Working through point changes on a minibinder against an Asp23 family protein

The target is an Asp23 family, cell envelope-related protein from Pseudonocardiales, and the sequence used here may be only one domain of it.

Target sequence: MGAADRDPADGADPTEFAEVVARAVTEHPAVARLDGGPHGVIATHLPGRRVVGVRALERGEPVEVGVVLRWGHSLPRVADELRERVRAVAGHVPVDVTITGVTAPTEETDGSGHPS

Starting binder, 76 residues: SIPVKIGDNRFYIRFLKNGLIIDMVDGEGKRMRVFFPKSLLPSEEEIRKLFDLDDDYEVRADYDNGRVIIRRRRRQ

Everything said below about binding is inferred from predicted structures; nobody has measured any of it.

The first mutant carried M32E, on the binder's third strand. The change seems to hurt, and by a large margin in the predictions. In the starting design, M32 sat against L75, P76 and A79 on a target helix and I99 on a target strand, which is a greasy patch. With E32 the model gave no dependable arrangement at the interface, so there are no new contacts to compare. The likely reason is that a negative charge is a poor match for a nonpolar surface. M32 stayed.

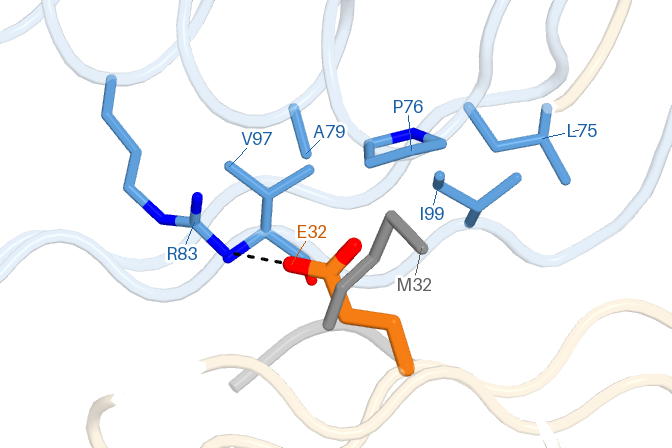
Close-up of M32E, with the old side chain in gray, the new one in orange and target residues L75, P76, A79, R83, V97 and I99 in blue. Dashes in these pictures mark polar contacts in a single prediction; only those that persist from model to model count as bonds in the text.

Next came L50A, on the binder's first helix. Predicted binding after L50A was much weaker. L50 had been lying against the target's W71, L75 and V102, and its backbone also hydrogen-bonded to the backbone of L75. The model could not place A50 reliably, so what became of those contacts is unknown. Alanine is nonpolar too, but far smaller, and my inference is that it left too little side chain to cover that surface. L50 was kept.

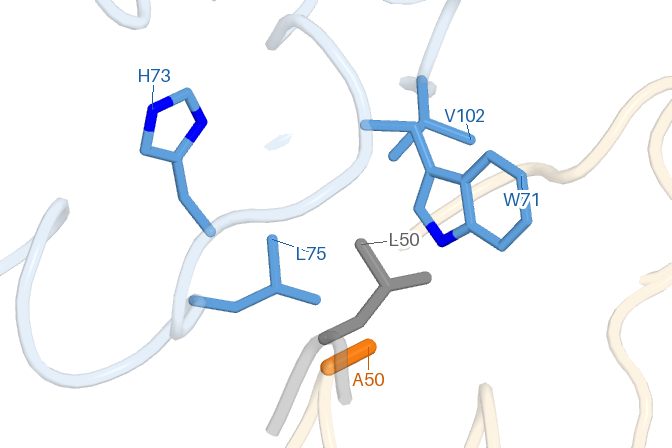
Close-up of L50A, with target residues W71, H73, L75 and V102.

The third mutant was L40F, in a binder loop. With L40F, the binder held the target just as firmly, as far as the predictions can tell. L40 had made only slight contact with the target's V102 and A104, whereas F40 rested against A104 and P105. The larger aromatic side chain therefore reached more of the target without a predicted gain, perhaps because this spot sits at the margin of the interface. Being no better than the current lead, it was not carried forward.

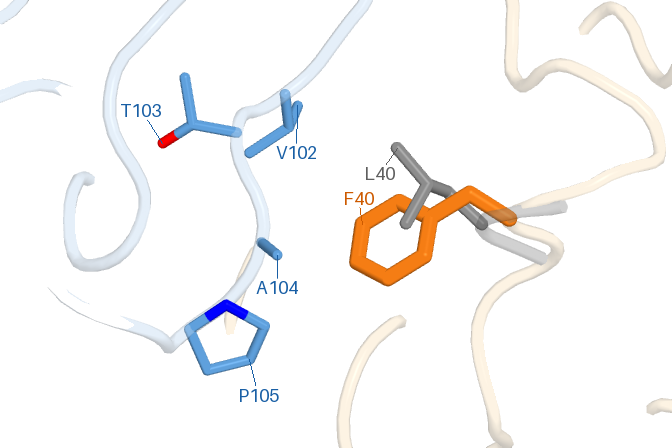
Close-up of L40F, with target residues V102, T103, A104 and P105.

L50Q went back to the helix position. All told, the L50Q variant was predicted to bind the target more weakly, a plain loss rather than a drastic one. Q50 kept the backbone hydrogen bond with L75 and still touched that residue's side chain, but the contacts with W71 and V102 were gone. Glutamine is polar, which probably suits this nonpolar surface less well than leucine does. L50 stayed in the current lead.

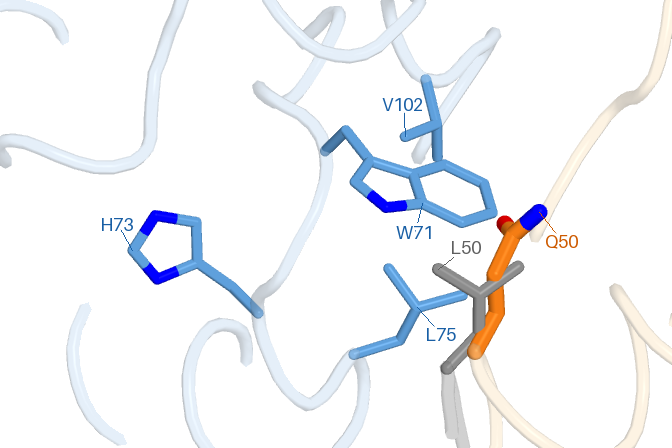
Close-up of L50Q, with target residues W71, H73, L75 and V102.

The next mutant combined two changes, M32K and D52A. It showed much poorer predicted binding. M32 had its nonpolar contacts with L75, P76, A79 and I99, while D52, in a loop, touched the target's S74 and formed a salt bridge with R77. Neither new residue could be placed with confidence. A charged lysine on the greasy patch and the loss of the negative charge facing R77 are both plausible causes, but the pair was made together, so the damage can't be assigned to either one. Both changes were dropped.

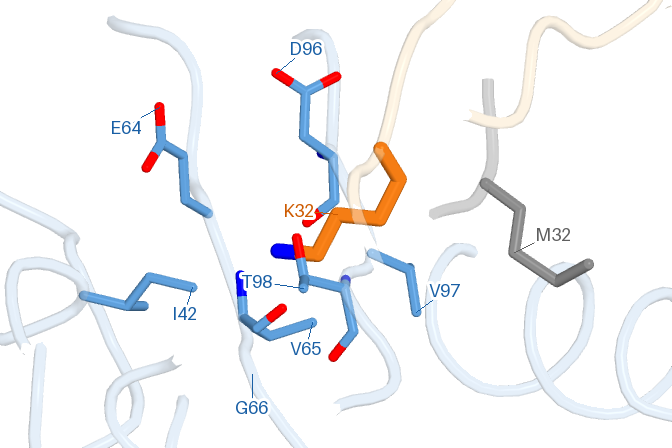
Close-up of M32K, with the variant laid onto the earlier design's pose and target residues I42, E64, V65, G66, D96, V97 and T98.

F35W was on the third strand again. The change seems to hurt, with a plain loss in predicted binding. F35 had paired backbone to backbone with the target's I99 and rested its side chain on T100. W35 kept both and added contact with P38, so the contacts alone would not have told you it was worse. Tryptophan is bulkier than phenylalanine, and that extra size may have cost more than the added contact gave back. F35 was retained.

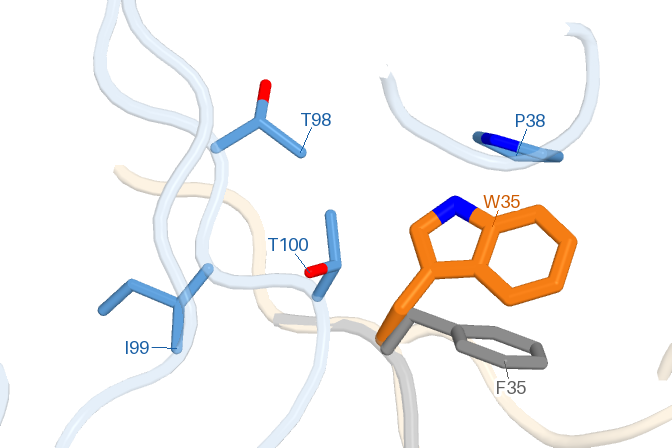
Close-up of F35W, with target residues P38, T98, I99 and T100.

D52N tested the loop aspartate by itself. Predicted binding after D52N was much weaker. D52 had offered a negative charge to the target's R77 as well as contact with S74. Asparagine is close to aspartate in size but carries no charge, so it can't form that salt bridge. The model gave no trustworthy placement for N52, but losing the charge is the simplest explanation. D52 stayed.

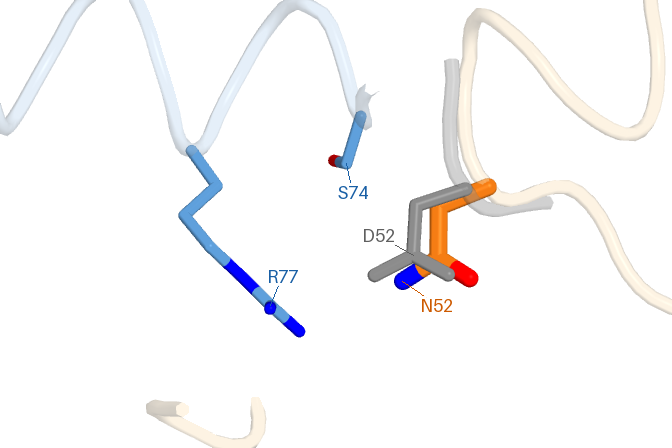
Close-up of D52N, with target residues S74 and R77.

F35M put a different nonpolar side chain at position 35. With F35M, the binder held the target more firmly in the predictions, by a plain margin. M35 kept the backbone pairing with I99 and lay against both P38 and T100. Elsewhere, D52 gained a hydrogen bond to S74, while L50 lost its contacts with W71 and V102. W35 had touched the same target residues, so contacts don't separate the two. Methionine is nonpolar without a bulky ring, which may be what fits here. F35M became part of the current lead.

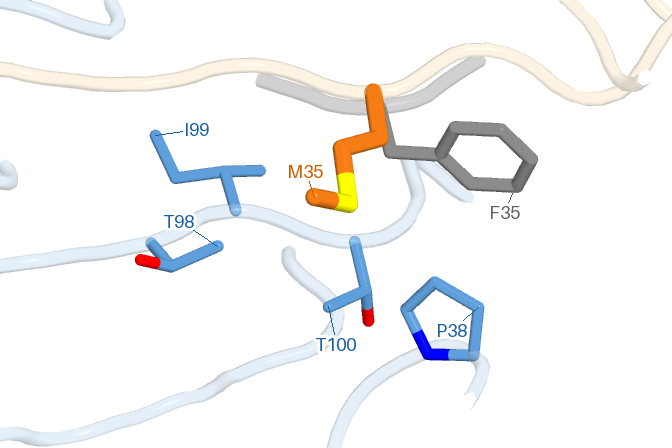
Close-up of F35M, with target residues P38, T98, I99 and T100.

M35S followed at the same position, now starting from methionine. All told, the M35S variant was predicted to bind the target far more weakly. S35 still paired with I99 through its backbone, but its side chain no longer touched P38 or T100. L50 regained contact with W71, which evidently did not make up for it. Serine is short and polar, so it probably can't supply the nonpolar cover that methionine gave. M35 was kept.

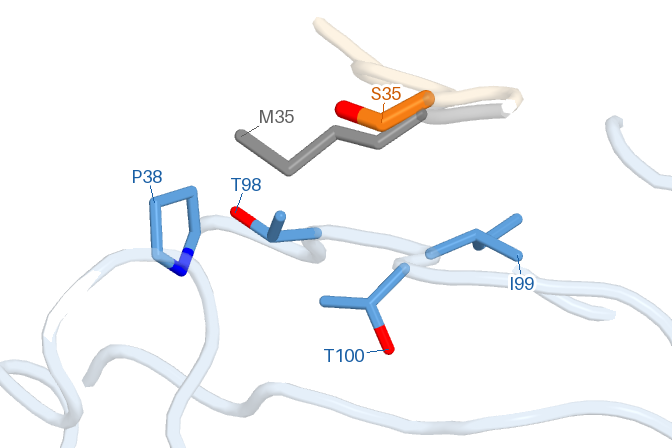
Close-up of M35S, with target residues P38, T98, I99 and T100.

R31Q changed an arginine on the third strand. The variant showed much poorer predicted binding. R31's listed contact was a hydrogen bond from its backbone to the target's R83, and Q31 kept it. L50 also picked up W71 again, so the contacts don't explain the drop. What clearly changed was the side chain's charge: glutamine is polar but neutral, and the lost positive charge may be what mattered. R31 remained.

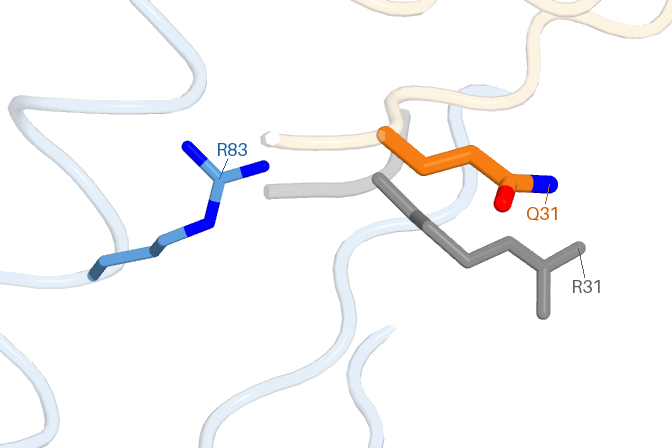
Close-up of R31Q, with target residue R83.

L50W tried a large aromatic on the first helix. The change seems to hurt, with a plain predicted loss. In the current lead, L50 paired with L75 through the backbone and touched its side chain, and W50 did exactly the same. The contacts therefore give no reason for the result. Tryptophan is much larger than leucine, and the space here may simply not suit it. L50 stayed.

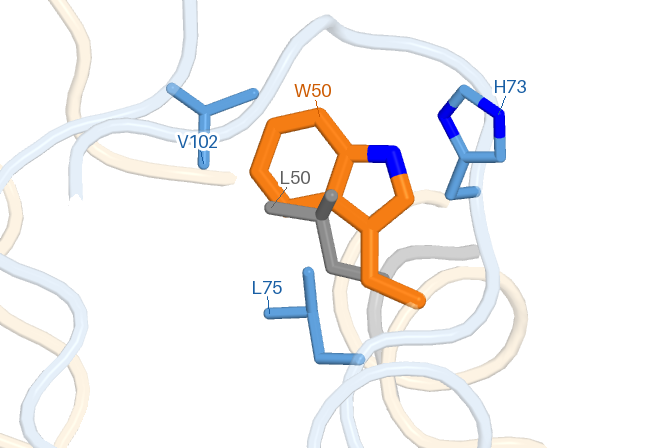
Close-up of L50W, with target residues H73, L75 and V102.

The next mutant paired K30L with R33A, both on the third strand. Predicted binding after the two changes was much weaker. K30 had formed a salt bridge with the target's D80 and rested on R83. R33 had paired backbone to backbone with V97 and I99, with its side chain against T98. Neither L30 nor A33 could be placed reliably. Leucine can't replace lysine's charge and alanine is much smaller than arginine, so either could have done harm, and this mutant can't say which. Neither was carried forward.

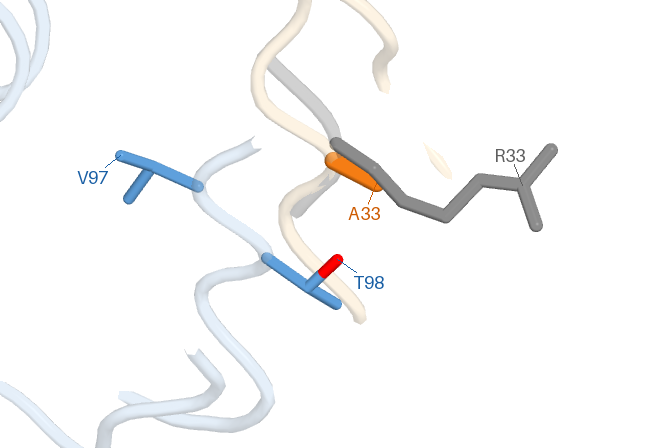
Close-up of R33A, with target residues V97 and T98.

R31W and V34M were also made together on that strand. With both changes, the binder held the target far less firmly in the predictions. R31 had its backbone hydrogen bond to R83, and V34 sat against the target's L75 and I99. The model offered no clear picture of either replacement. R31W removed a positive charge, just as R31Q had, while V34M swapped one nonpolar side chain for a longer one. The charge loss is a reasonable suspect, but the pair doesn't isolate it. R31 and V34 both stayed.

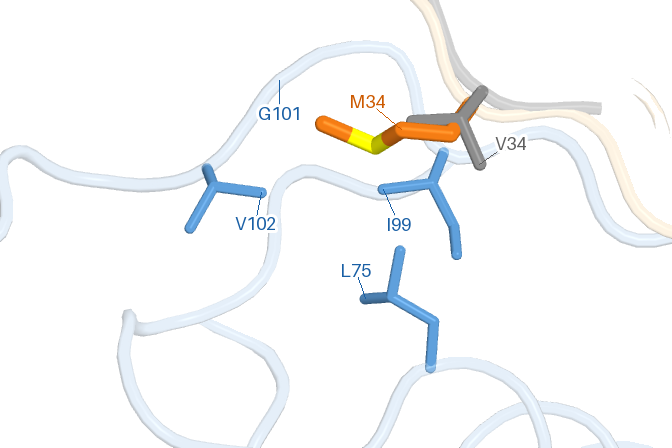
Close-up of V34M, with target residues L75, I99, G101 and V102.

M35T came back to position 35. All told, the M35T variant was predicted to bind the target far more weakly. As with serine, T35 kept the backbone pairing with I99 but lost side-chain contact with P38 and T100, and L50 again touched W71. Threonine is a little larger than serine, yet still short and partly polar, so the same inference fits: too little nonpolar reach. M35 was kept.

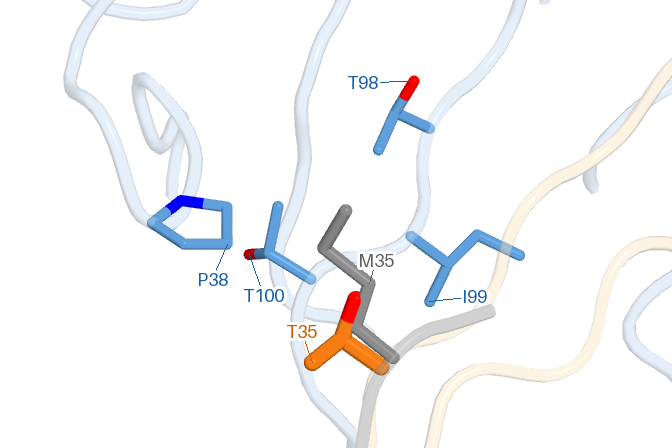
Close-up of M35T, with target residues P38, T98, I99 and T100.

L41R was in the loop next to position 40. The variant showed much poorer predicted binding. L41 had no steady contact with the target, and R41 could not be placed with confidence, so the interface offers no explanation. Swapping a nonpolar residue for a charged one might have disturbed the binder itself, but that is only a guess. L41 stayed.

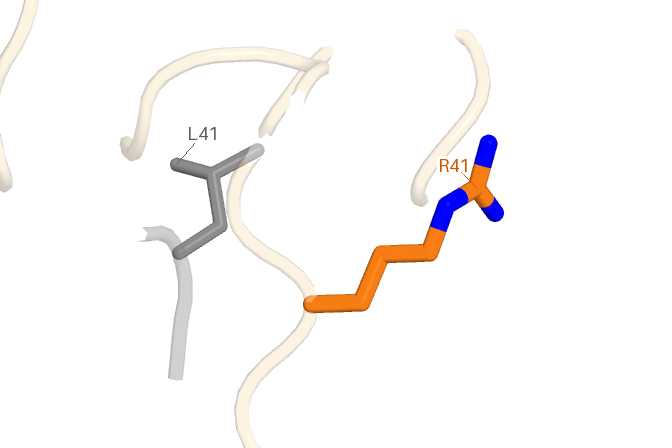
Close-up of L41R, with the variant laid onto the earlier design's pose and no target residue close enough to be drawn.

L40K placed a lysine at the loop position where phenylalanine had been tried. The change seems to help, a plain gain in the predictions. L40 had no steady target contact in the current lead, and K40 only just reached V102. L50 regained W71, while D52 lost its hydrogen bond to S74. That is a modest reshuffle and doesn't really account for the gain. A charged side chain is at least at ease at an exposed edge, if that is what this spot is. L40K joined F35M in the current lead.

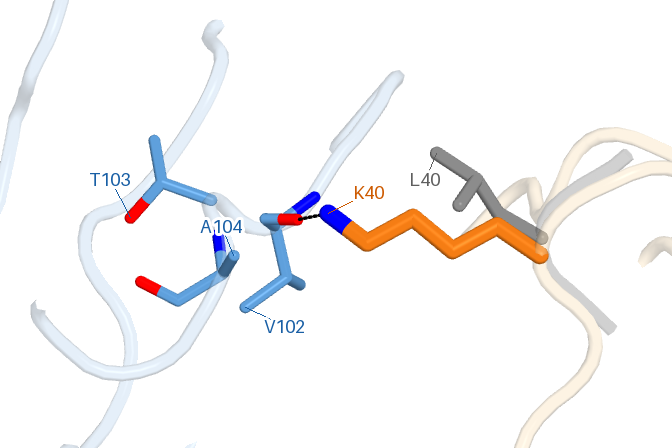
Close-up of L40K, with target residues V102, T103 and A104.

The next mutant combined R14S, on the first strand, with K30N on the third. Predicted binding after the two changes was stronger, again by a plain margin. Position 14 had no steady target contact before or after. K30 had bridged to D80 and rested on R83; N30 gave up the salt bridge, still lay against R83 and hydrogen-bonded to R87. R31 also gained backbone pairing with V97. Asparagine is neutral and polar, so it may sit more easily beside those two arginines than lysine did, but R14S was never tested separately and may share the credit. Both changes were carried forward.

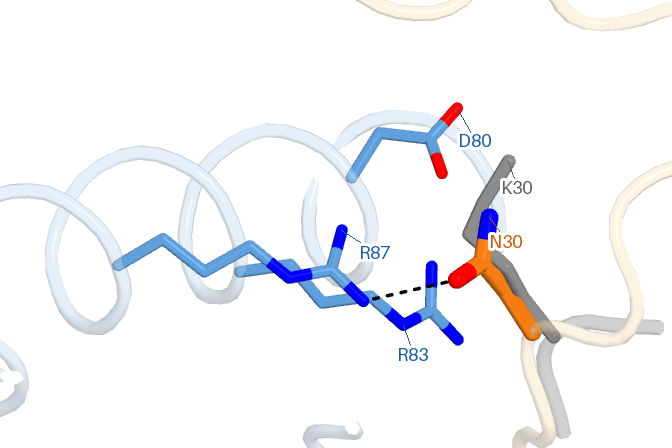
Close-up of K30N, with target residues D80, R83 and R87.

R31K swapped one positively charged residue for another. With R31K, the binder held the target just as firmly, as far as the predictions go. R31 now contacted D96 with its side chain, along with its backbone hydrogen bonds to R83 and V97, and K31 kept all of these. Since both residues are positive and the target's D96 is negative, the match in charge probably explains the tie. With nothing gained, R31 was retained.

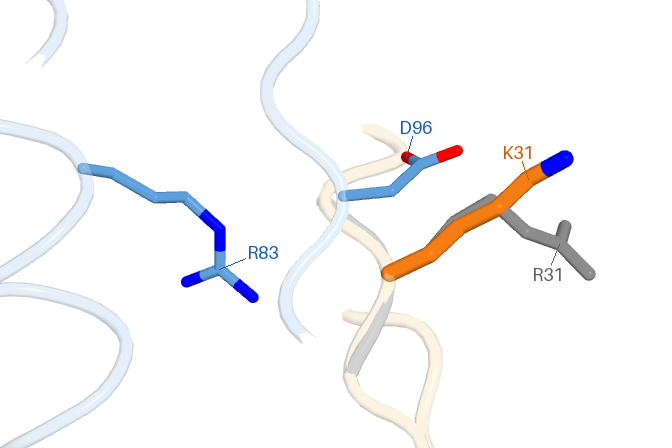
Close-up of R31K, with target residues R83 and D96.

The last mutant added L16V, on the first strand, to R31K. All told, this variant was predicted to bind the target no differently. Position 16 had no steady target contact with either residue. K31 kept its backbone bonds to R83 and V97 but no longer rested on D96, so that contact by itself doesn't seem to be decisive. Valine is a slightly smaller nonpolar residue than leucine, a mild swap. Neither change was adopted.

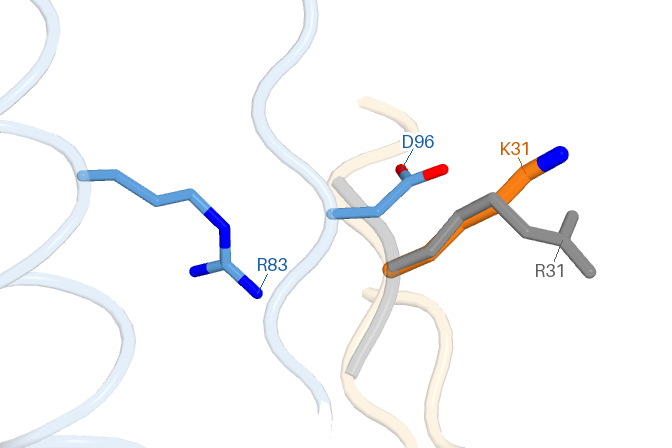
Close-up of R31K in the mutant that also carried L16V, with target residues R83 and D96.

That leaves the lead with F35M, L40K, R14S and K30N as the best design overall, and its predicted binding is far better than the starting binder's.

Final binder: SIPVKIGDNRFYISFLKNGLIIDMVDGEGNRMRVMFPKSKLPSEEEIRKLFDLDDDYEVRADYDNGRVIIRRRRRQ

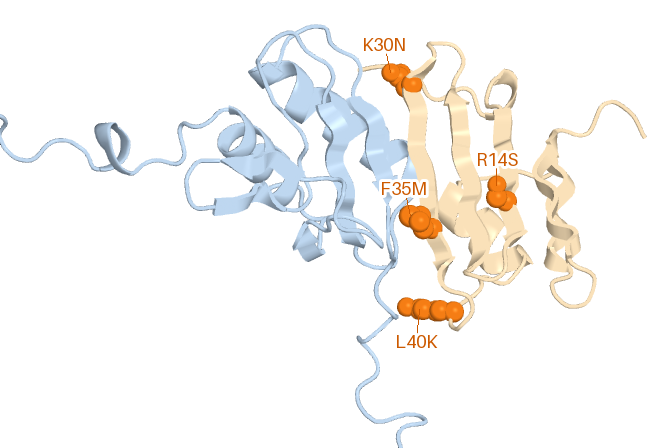
The whole final complex, with the target in pale blue, the binder in pale orange and the side chains that differ from the start shown as orange spheres.

So what does this target seem to want? The predictions favor a nonpolar center. Position 32 faces L75, P76, A79 and I99, and methionine is the residue to keep: glutamate failed there, and lysine failed alongside D52A. Position 50 favors leucine over anything smaller, more polar or much larger. Position 35 favors methionine, with phenylalanine second; tryptophan looked too big, and serine and threonine too short and polar.

Around that center, charge matters. Position 52 should keep its aspartate opposite R77, since even asparagine was costly. Position 31 should stay positive, with arginine and lysine about equal. Position 30 can apparently do without its salt bridge to D80, and asparagine near R83 and R87 looks good, though that result came together with R14S. R33 and V34 are best left alone for now, because each was changed only alongside another residue.

At the edge, lysine is favored at position 40, while arginine at 41 is one to avoid, for reasons the contacts don't show. More contact was also no guarantee of a better prediction: W35 and F40 both touched more of the target and gained nothing by it.